# Seventeen variants of a nanobody against a HIT domain-containing protein

The target is a HIT domain-containing protein from a eukaryote.

Target sequence: MENLSLCRRFDKILSKEINATIVYEDDKALAFRDIEPQAPVHVILIPKQRDGLTRLANAEKRHRDILGHLLYVAKKIGEQEKLQEGYRVVINDGPKGCQSTYHLHLHIMGGRQMKWPPG

Starting nanobody, the first template, numbered sequentially along the chain: QVQLVESGGGLVQPGGSLRLSCAASGSISIIYWMGWYRQAPGEQRESVASMNKGGNAYYADSVKGRFTISRDNAKNTVALQMNSLKPEDTAVYYCHAVIRQGYNADQYWGQGTQVTVSS

A model of the two together, with the target as the first chain:
């Protein structure tokens, strides 16, 4: 089954068709709160343009700038959300990585003790 | 409009106990997280305990075994039973909730209640 309904949700958030809580926005990236948060702070961060980045495994050298930017924005979100005690940044890739939406996205999760090991 | 109201703070001797309570009221759809943070003067706010809507609890290492969080989903309340209190537990304790409102999942904070542990 394709993840079209989940991808449409990100598209609708980008177009402002769905009223999500926006945490961060610039010309390249958008971050919003997950509506089924798995931690007291759970933010989804996406590039505004897919540019073939349906998953991390499809990244090419030309994507280094956007990937670096996304990690830097994740750090800024950790500061904004007051996660000085620590947080986890997660990219799920493919079925065994539990990816359900094939638009590259980072999860920023904190506000509770994260479990070790991951997963 | 969502409101969180804390109660139960106070002055207690080391080794004593207090029970904090917090009730959420207003236009509430789904409360995904309820929990407690604390902040001592000159310190950054830290997560103490939180519980998701399924009843899974998470604790700071410094309070494990001494504090117990519980929720009453029917009453939209969360409580924190604090036993074996130490001077280091002195802080303002804030109720925190992550609540879905329509298609948004936003954070809400109480006004805080002072807990003082001293001889």
């Amino acid at each position: 089954m394709e993840n079209l309904s989940l991808c449409r949700r990100f598209d609708k958030i980008l177009s402002k068709e769905i009223n999500a809580t926006i945490v961060y926005e610039d010309d390249k990236a958008l971050a919003f709160r997950d509506i089924e948060p798995q931690a007291p702070v759970h933010v989804i961060l996406i590039p505004k343009q897919r540019d073939g980045l349906t998953r991390l495994a499809n990244a090419e050298k030309r994507h280094r700038d956007i990937l670096g930017h996304l990690l830097y924005v994740a750090k800024k979100i950790g500061e904004q959300e007051k996660l000085q005690e620590g947080y986890r940044v997660v990219i799920n890739d493919g079925p065994k990585g539990c990816q359900s939406t094939y638009h590259l996205h980072l999860h920023i999760m904190g506000g509770r003790q994260m479990k070790w090991p991951p997963g | 409009q969502v409101q969180l109201v804390e109660s139960g703070g106070g002055l207690v001797q080391p080794g004593g106990s207090l029970r904090l309570s917090c009730a959420a009221s207003g236009s509430i759809s789904i409360i995904y997280w309820m929990g407690w943070y604390r902040q001592a003067p000159g310190e950054q706010r830290e997560s103490v305990a939180s519980m998701n809507k399924g009843g899974n609890a998470y604790y700071a290492d410094s309070v494990k075994g001494r504090f117990t969080i519980s929720r009453d989903n029917a009453k939209n309340t969360v409580a924190l039973q604090m036993n074996s209190l130490k001077p280091e537990d002195t802080a303002v304790y804030y109720c925190h909730a992550v609540i879905r409102q329509g298609y948004n999942a936003d954070q809400y904070w109480g006004q805080g209640t002072q807990v003082t542990v001293s001889s």

Which variants bind better or worse is inferred throughout from predicted structures; nothing here has been measured.

## 1. Y32F and Q107L

Honestly, the Y32F, Q107L mutant looks like a step backward in the predictions. Y32 lies in CDR1 against the target's E36 and P37, and F32 keeps both contacts while adding I35. Q107, in CDR3, rests on the target's R33 and hydrogen-bonds to its E81; L107 still reaches R33 but loses E81. Binder D106 gains a salt bridge with R33, yet W33 and N104 each lose a hydrogen bond. A likely reason for the decline is that leucine has no polar group to offer E81. The template is unchanged.

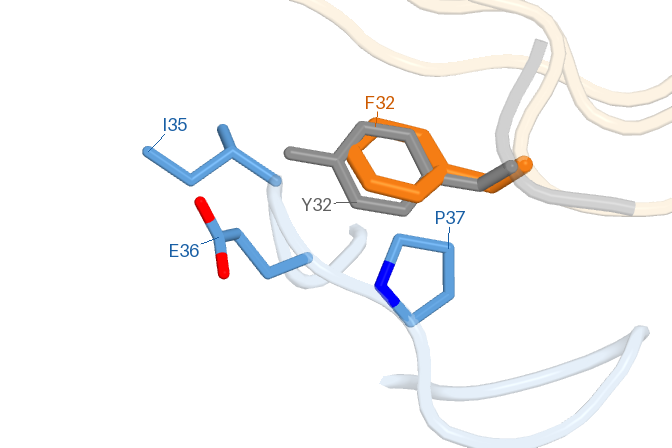
Close-up of Y32F with target residues I35, E36 and P37; here and in later close-ups the old side chain is gray, the new one orange and the target blue. In every panel, a dashed line is a polar contact in that particular model; the text follows the consensus of the predictions, so the two can differ.

## 2. W33M and Y58D

The predicted effect of W33M with Y58D on target engagement is a large reduction relative to the template. W33, in CDR1, lies across the target loop from P37 to P40, touches R112, and hydrogen-bonds to the backbone of P37 and A39. Y58, in CDR2, also rests on R112. The variant is not placed reliably on the target, so its new contacts cannot be read. Methionine probably fails because it has neither the broad ring nor the polar group of tryptophan. D58 brings a negative charge near R112, but any benefit does not rescue the pair. Neither replacement is kept.

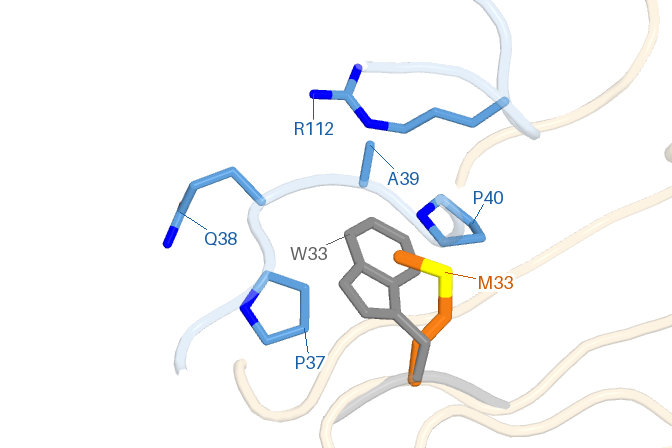
Close-up of W33M, laid onto the template's pose, with target residues P37, Q38, A39, P40 and R112.

## 3. N56D and Q101N

When N56D and Q101N are modelled together, the complex with the target is strongly destabilized. N56 is in CDR2 and Q101 in CDR3, and neither has a steady contact with the target in the template. The variant has no dependable predicted pose, so nothing can be said about what D56 or N101 meets. The contacts do not explain the size of this loss, nor do they show which replacement causes it. The template stays as it is.

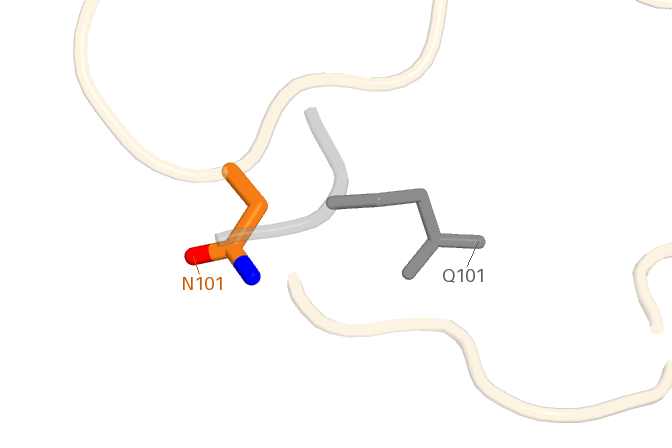
Close-up of Q101N, laid onto the template's pose; no target residue is close enough to be drawn.

## 4. Y59I and R100K

The binder with Y59I and R100K is predicted to be a weaker hit than the template. Y59, in CDR2, has only a marginal contact with the target's Q113, and I59 has none. R100, in CDR3, lies against the target's I35, a contact that K100 does not keep. Nearby in CDR3, Y103 comes away from I18 and N104 loses its hydrogen bonds to T21. Lysine preserves the positive charge, so charge alone is probably not enough at position 100; the larger arginine head group seems to matter too. Both replacements are dropped.

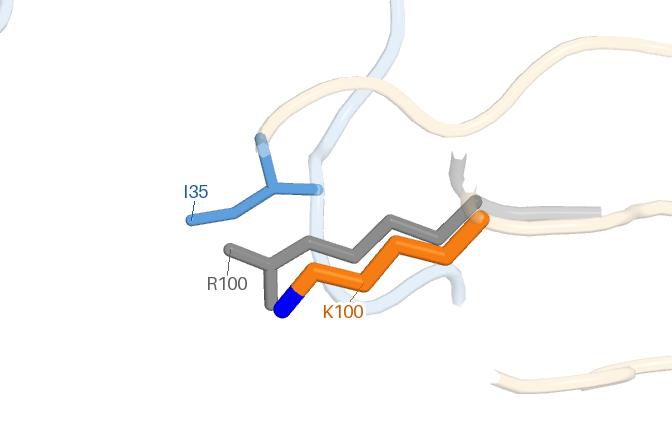
Close-up of R100K with target residue I35.

## 5. Y103G and N104Q

Y103G with N104Q is a large predicted loss for binding. These CDR3 neighbours face the target's loop from I18 to T21. Y103 covers I18, while N104 touches A20 and hydrogen-bonds to the side chain of T21 and the backbone of N19 and T21. The model gives no trustworthy placement for the variant. Glycine has no side chain with which to cover I18, which is a plausible cause of the loss. Whether Q104 contributes cannot be separated. The template again stands.

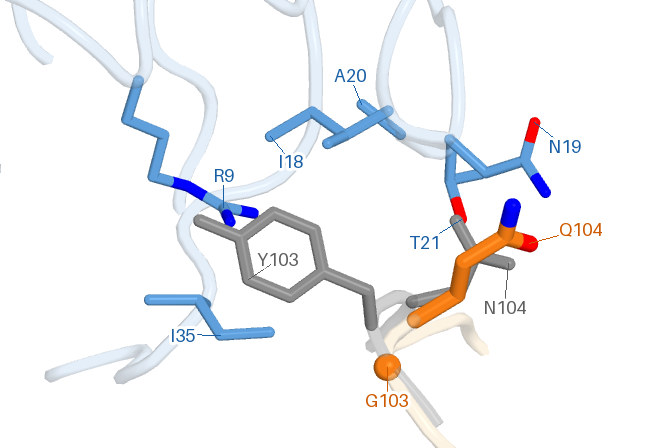
Close-up of Y103G and N104Q with target residues R9, I18, N19, A20, T21 and I35.

## 6. Y58L and A105P

The predicted affinity of the Y58L, A105P variant, set against the template, comes out far behind. Y58 reaches the target's R112 from CDR2, and A105 touches the target's I35 from CDR3. Neither contact can be traced in the variant, whose position on the target is uncertain. Leucine is nonpolar but lacks an aromatic ring to set against the positive charge of R112, which may explain part of the loss. Proline could also disturb the CDR3 loop, and the pair does not separate the two. Nothing is carried forward.

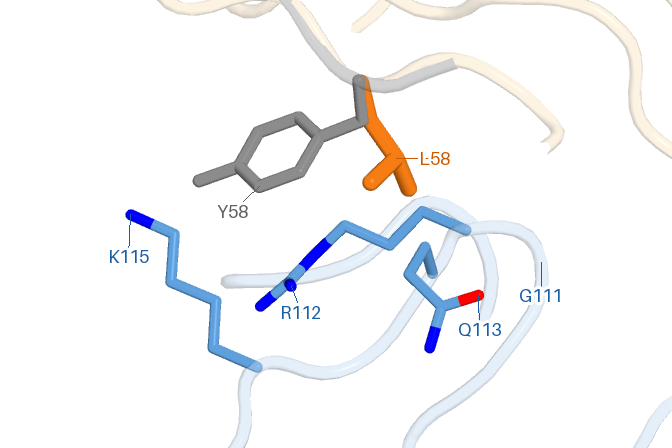
Close-up of Y58L, laid onto the template's pose, with target residues G111, R112, Q113 and K115.

## 7. Y103L and Q107R

Honestly, the Y103L, Q107R mutant looks like a large step backward in the predictions. Y103 covers the target's I18, and Q107 sits beside R33 with a hydrogen bond to E81. The prediction does not settle on a pose, so the contacts of L103 and R107 remain unknown. Leucine is nonpolar, as I18 is, but it has no aromatic ring, and that may be what position 103 lacks here. Arginine at 107 puts a positive charge near both E81 and the like-charged R33, and this pair cannot show which matters more. The template is retained.

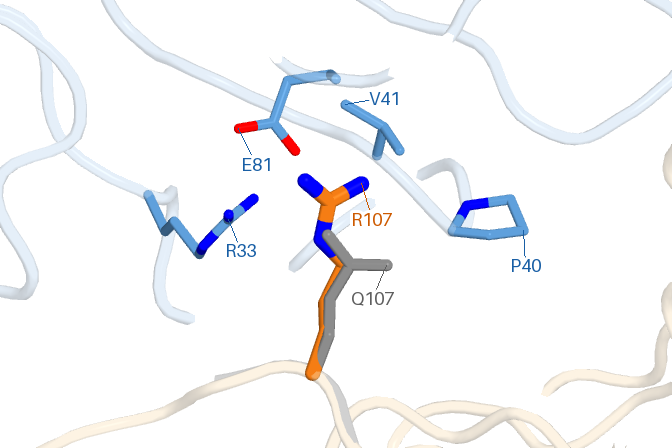
Close-up of Q107R, laid onto the template's pose, with target residues R33, P40, V41 and E81.

## 8. S50I and N104R

The predicted effect of S50I with N104R on target engagement is an improvement relative to the template. S50, in CDR2, has only slight contact with the target's P40, G111 and R112, whereas I50 settles against P40 and R112. In CDR3, R104 gives up N104's hydrogen bonds to the backbone of N19 and T21, but keeps the one to T21's side chain and touches both A20 and T21. Binder S47 loses a hydrogen bond to the backbone of G111. The gain may come partly from a nonpolar side chain meeting P40, though the pair does not isolate it. Both I50 and R104 enter the new template.

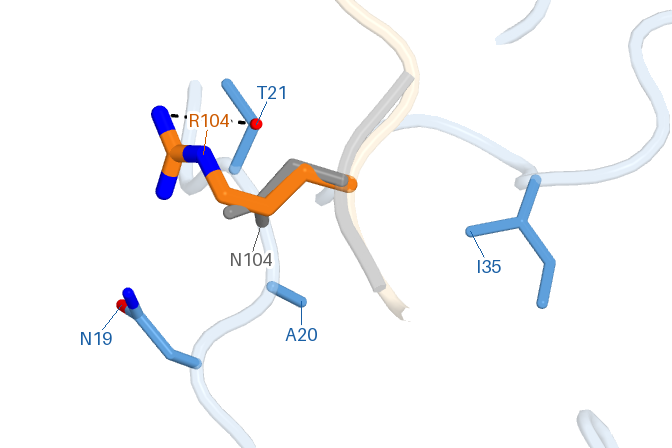
Close-up of N104R with target residues N19, A20, T21 and I35.

## 9. V98F and R100Y

When V98F and R100Y are modelled together, the complex with the target is strongly destabilized. Both positions are in CDR3. V98 touches the target's P40, while R100 lies on I35 and, in this template, forms a salt bridge with E36. The variant's pose is too uncertain for new contacts to be assigned. Tyrosine has no positive charge to pair with E36, a probable weakness of R100Y. The larger F98 may also fit poorly, but that remains untested on its own. The template keeps V98 and R100.

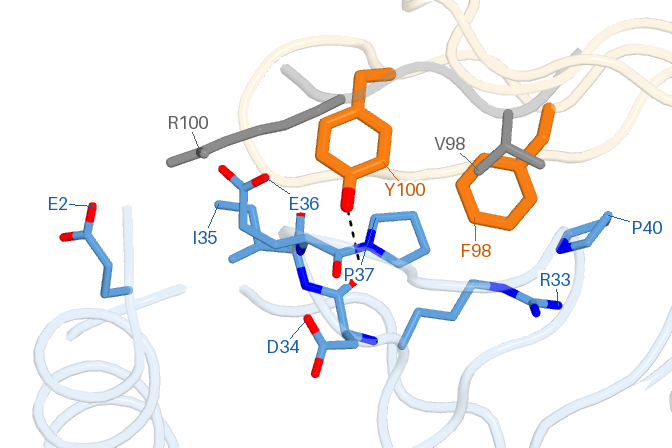
Close-up of V98F and R100Y with target residues E2, R33, D34, I35, E36, P37 and P40.

## 10. I50L and A105N

The binder with I50L and A105N is predicted to be a comparable hit to the template. L50 keeps P40 but loses R112. A105 touches only I35, whereas N105 touches D34, I35 and P37, hydrogen-bonds through its own backbone to T21, and uses its side chain to bond to the backbone of D34. Binder S47 gains a hydrogen bond to E85, while R104 leaves A20 and D106 leaves T21. The gains and losses plausibly cancel. With no predicted advantage, the pair is not adopted.

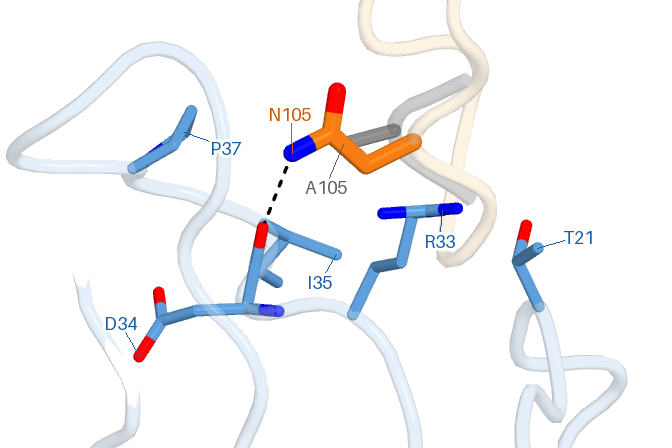
Close-up of A105N with target residues T21, R33, D34, I35 and P37.

## 11. W33V and R104Y

W33V with R104Y is a large predicted loss for binding. W33 still spans the target's P37 to P40 and touches R112, with hydrogen bonds to the backbone of P37 and A39. R104 touches A20 and T21 and hydrogen-bonds to T21. The model cannot place the variant convincingly. Valine is nonpolar but much smaller than tryptophan and cannot form its hydrogen bonds, a likely source of the loss. The share due to Y104 is unknown. W33 and R104 remain in the template.

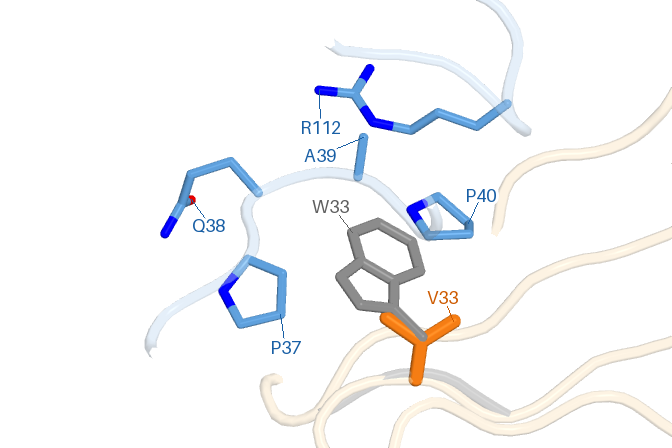
Close-up of W33V, laid onto the template's pose, with target residues P37, Q38, A39, P40 and R112.

## 12. Y32W and Y58H

The predicted affinity of the Y32W, Y58H variant, set against the template, comes out even. W32 keeps Y32's contacts with the target's E36 and P37 and adds a hydrogen bond to the backbone of I35. H58 stays against R112, as Y58 does, although I50 loses its own contact there. Each replacement exchanges one aromatic side chain for another, which may be why so little changes. The template is left as it is.

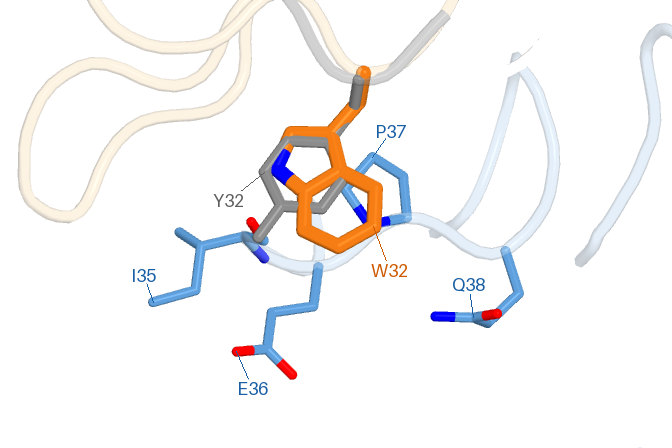
Close-up of Y32W with target residues I35, E36, P37 and Q38.

## 13. A105S and Q107R

Honestly, the A105S, Q107R mutant looks like an improvement in the predictions. S105 keeps A105's contact with I35, adds a hydrogen bond from its backbone to T21, and another from its side chain to the backbone of D34. Q107 has a hydrogen bond to E81; R107 replaces it with a salt bridge and also lies against R33 and V41. Its charge sits close to that of R33, but the attraction to E81 probably outweighs this. I50 loses R112 and R104 loses A20. Both replacements join the template, with their separate shares unresolved.

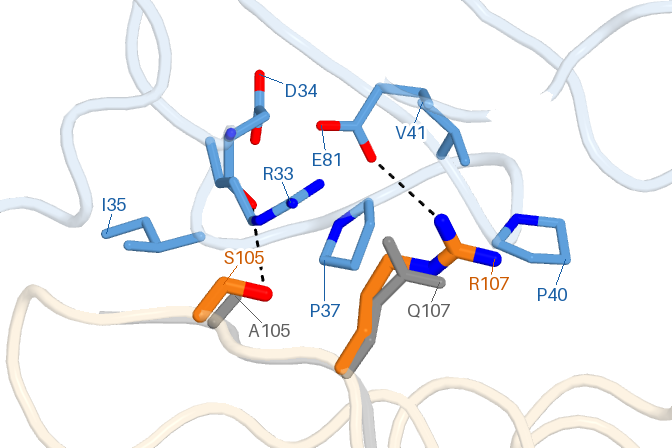
Close-up of A105S and Q107R with target residues R33, D34, I35, P37, P40, V41 and E81.

## 14. Y103M and S105K

The predicted effect of Y103M with S105K on target engagement is a large reduction relative to the template. M103 has no steady contact, so I18 is uncovered. K105 keeps the hydrogen bonds to T21 and the backbone of D34, adds the backbone of I35, and touches I35 and P37. Elsewhere, binder K53 gains a salt bridge with E36, but W33 leaves P37, Q44 loses its hydrogen bond to Q84, and R100 leaves I35. Loss of the aromatic ring at 103 is a reasonable suspect; K105's own contacts do not account for the fall. The template is unchanged.

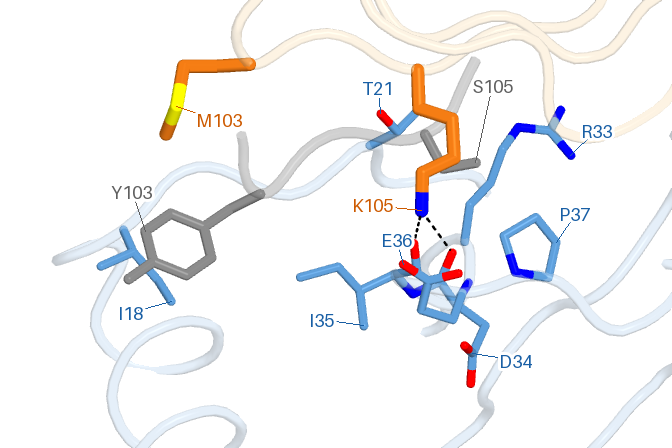
Close-up of Y103M and S105K with target residues I18, T21, R33, D34, I35, E36 and P37.

## 15. W33I and R104S

When W33I and R104S are modelled together, the complex with the target is strongly destabilized. W33 retains its contacts with P37 to P40 and R112, and its hydrogen bonds to the backbone of P37 and A39. R104 now touches N19 and T21, with a hydrogen bond to T21. No reliable pose emerges for the variant. Isoleucine, though nonpolar, lacks tryptophan's ring and its hydrogen-bonding group, which probably hurts. S104 is also much shorter than arginine, and its effect is not isolated. Neither replacement is kept.

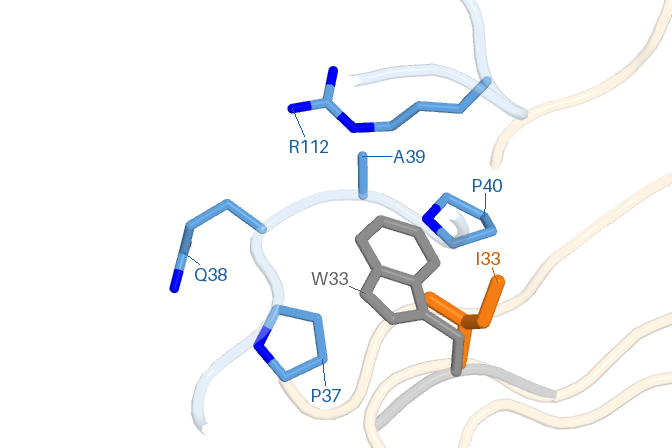
Close-up of W33I, laid onto the template's pose, with target residues P37, Q38, A39, P40 and R112.

## 16. G54N and S105V

The binder with G54N and S105V is predicted to be a stronger hit than the template. G54, in CDR2, has no steady contact with the target, and neither does N54. V105 keeps the backbone hydrogen bond to T21 and the contact with I35, adds R33, and gives up the bond to the backbone of D34. S47 gains a hydrogen bond to E85 and R100 one to the backbone of I35, while R104 and D106 lose theirs to T21. Valine's nonpolar surface probably suits I35 better than serine's. N54 and V105 are both carried forward, though any contribution from N54 is not visible in the contacts.

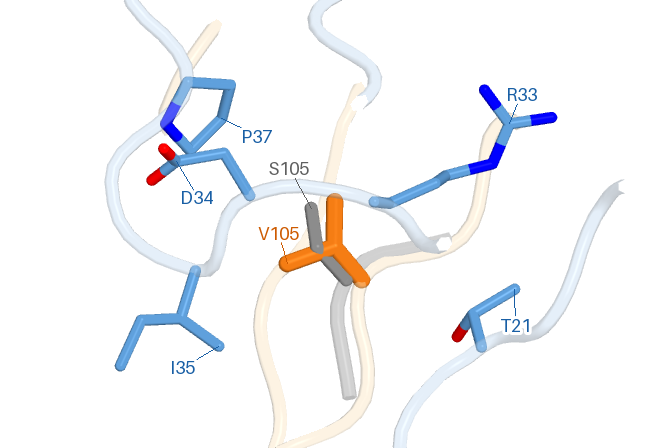
Close-up of S105V with target residues T21, R33, D34, I35 and P37.

## 17. V105A and R107Q

V105A with R107Q is a predicted loss for binding. A105 touches I35 and P37 but loses R33 and the backbone hydrogen bond to T21. Q107 keeps only a hydrogen bond to E81, without R107's salt bridge or its contacts with R33 and V41. R100 regains a salt bridge with E36, and R104 regains A20 with a hydrogen bond to its backbone, but these do not compensate. The missing positive charge opposite E81 is a likely contributor. The template keeps V105 and R107.

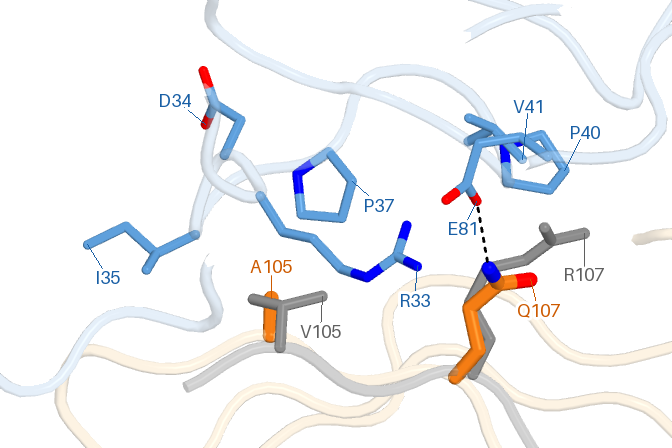
Close-up of V105A and R107Q with target residues R33, D34, I35, P37, P40, V41 and E81.

## The final design

The overall best is the template from the G54N, S105V variant. It carries S50I, G54N, N104R, A105V and Q107R, and is predicted to bind far better than the starting nanobody.

Final sequence: QVQLVESGGGLVQPGGSLRLSCAASGSISIIYWMGWYRQAPGEQRESVAIMNKNGNAYYADSVKGRFTISRDNAKNTVALQMNSLKPEDTAVYYCHAVIRQGYRVDRYWGQGTQVTVSS

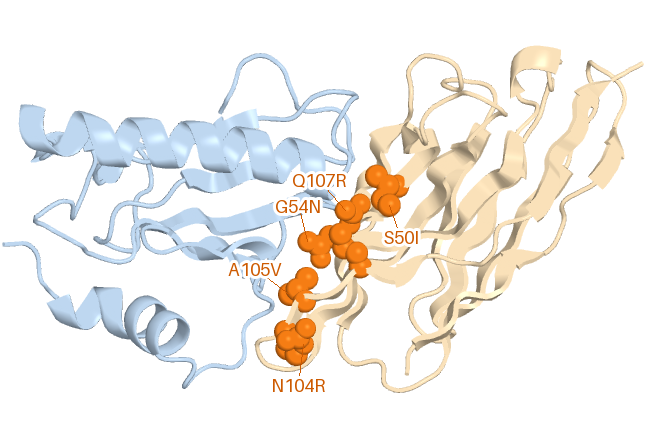
The whole final complex, with the target pale blue, the binder pale orange, and the side chains that differ from the start shown as orange spheres.

## What this target wants from a binder

The predictions favor a large aromatic anchor at position 33, over the target's P37 to P40. Tryptophan also hydrogen-bonds to the backbone there, and methionine, valine and isoleucine all coincide with large losses. Position 103 appears to need tyrosine against I18, since glycine, leucine and methionine fare equally badly. Every one of these replacements came with a second, so the case rests on repetition, not isolation.

Aromatic side chains also seem to suit positions 32 and 58. Tryptophan and histidine there, tried together, cost nothing, while aspartate and leucine at 58 appear only in much weaker variants. At 50, a nonpolar side chain against P40 is favored, with isoleucine and leucine looking similar.

In CDR3, arginine at 100 is best left alone: lysine and tyrosine both accompany losses. Arginine at 107 can pair with E81 despite its closeness to R33, provided the rest of the interface holds; it does not rescue the variant lacking Y103. Arginine at 104 belongs to a favorable pair, but its own value is unproven. At 105, a small or medium side chain on I35 works, and valine appears in the best variant; proline and lysine appear only in large losses.

What to avoid, then, is trimming the aromatic anchors or removing the polar partner of E81. Caution also extends beyond direct contacts: N56D with Q101N is predicted to be very damaging, for reasons the interface does not reveal.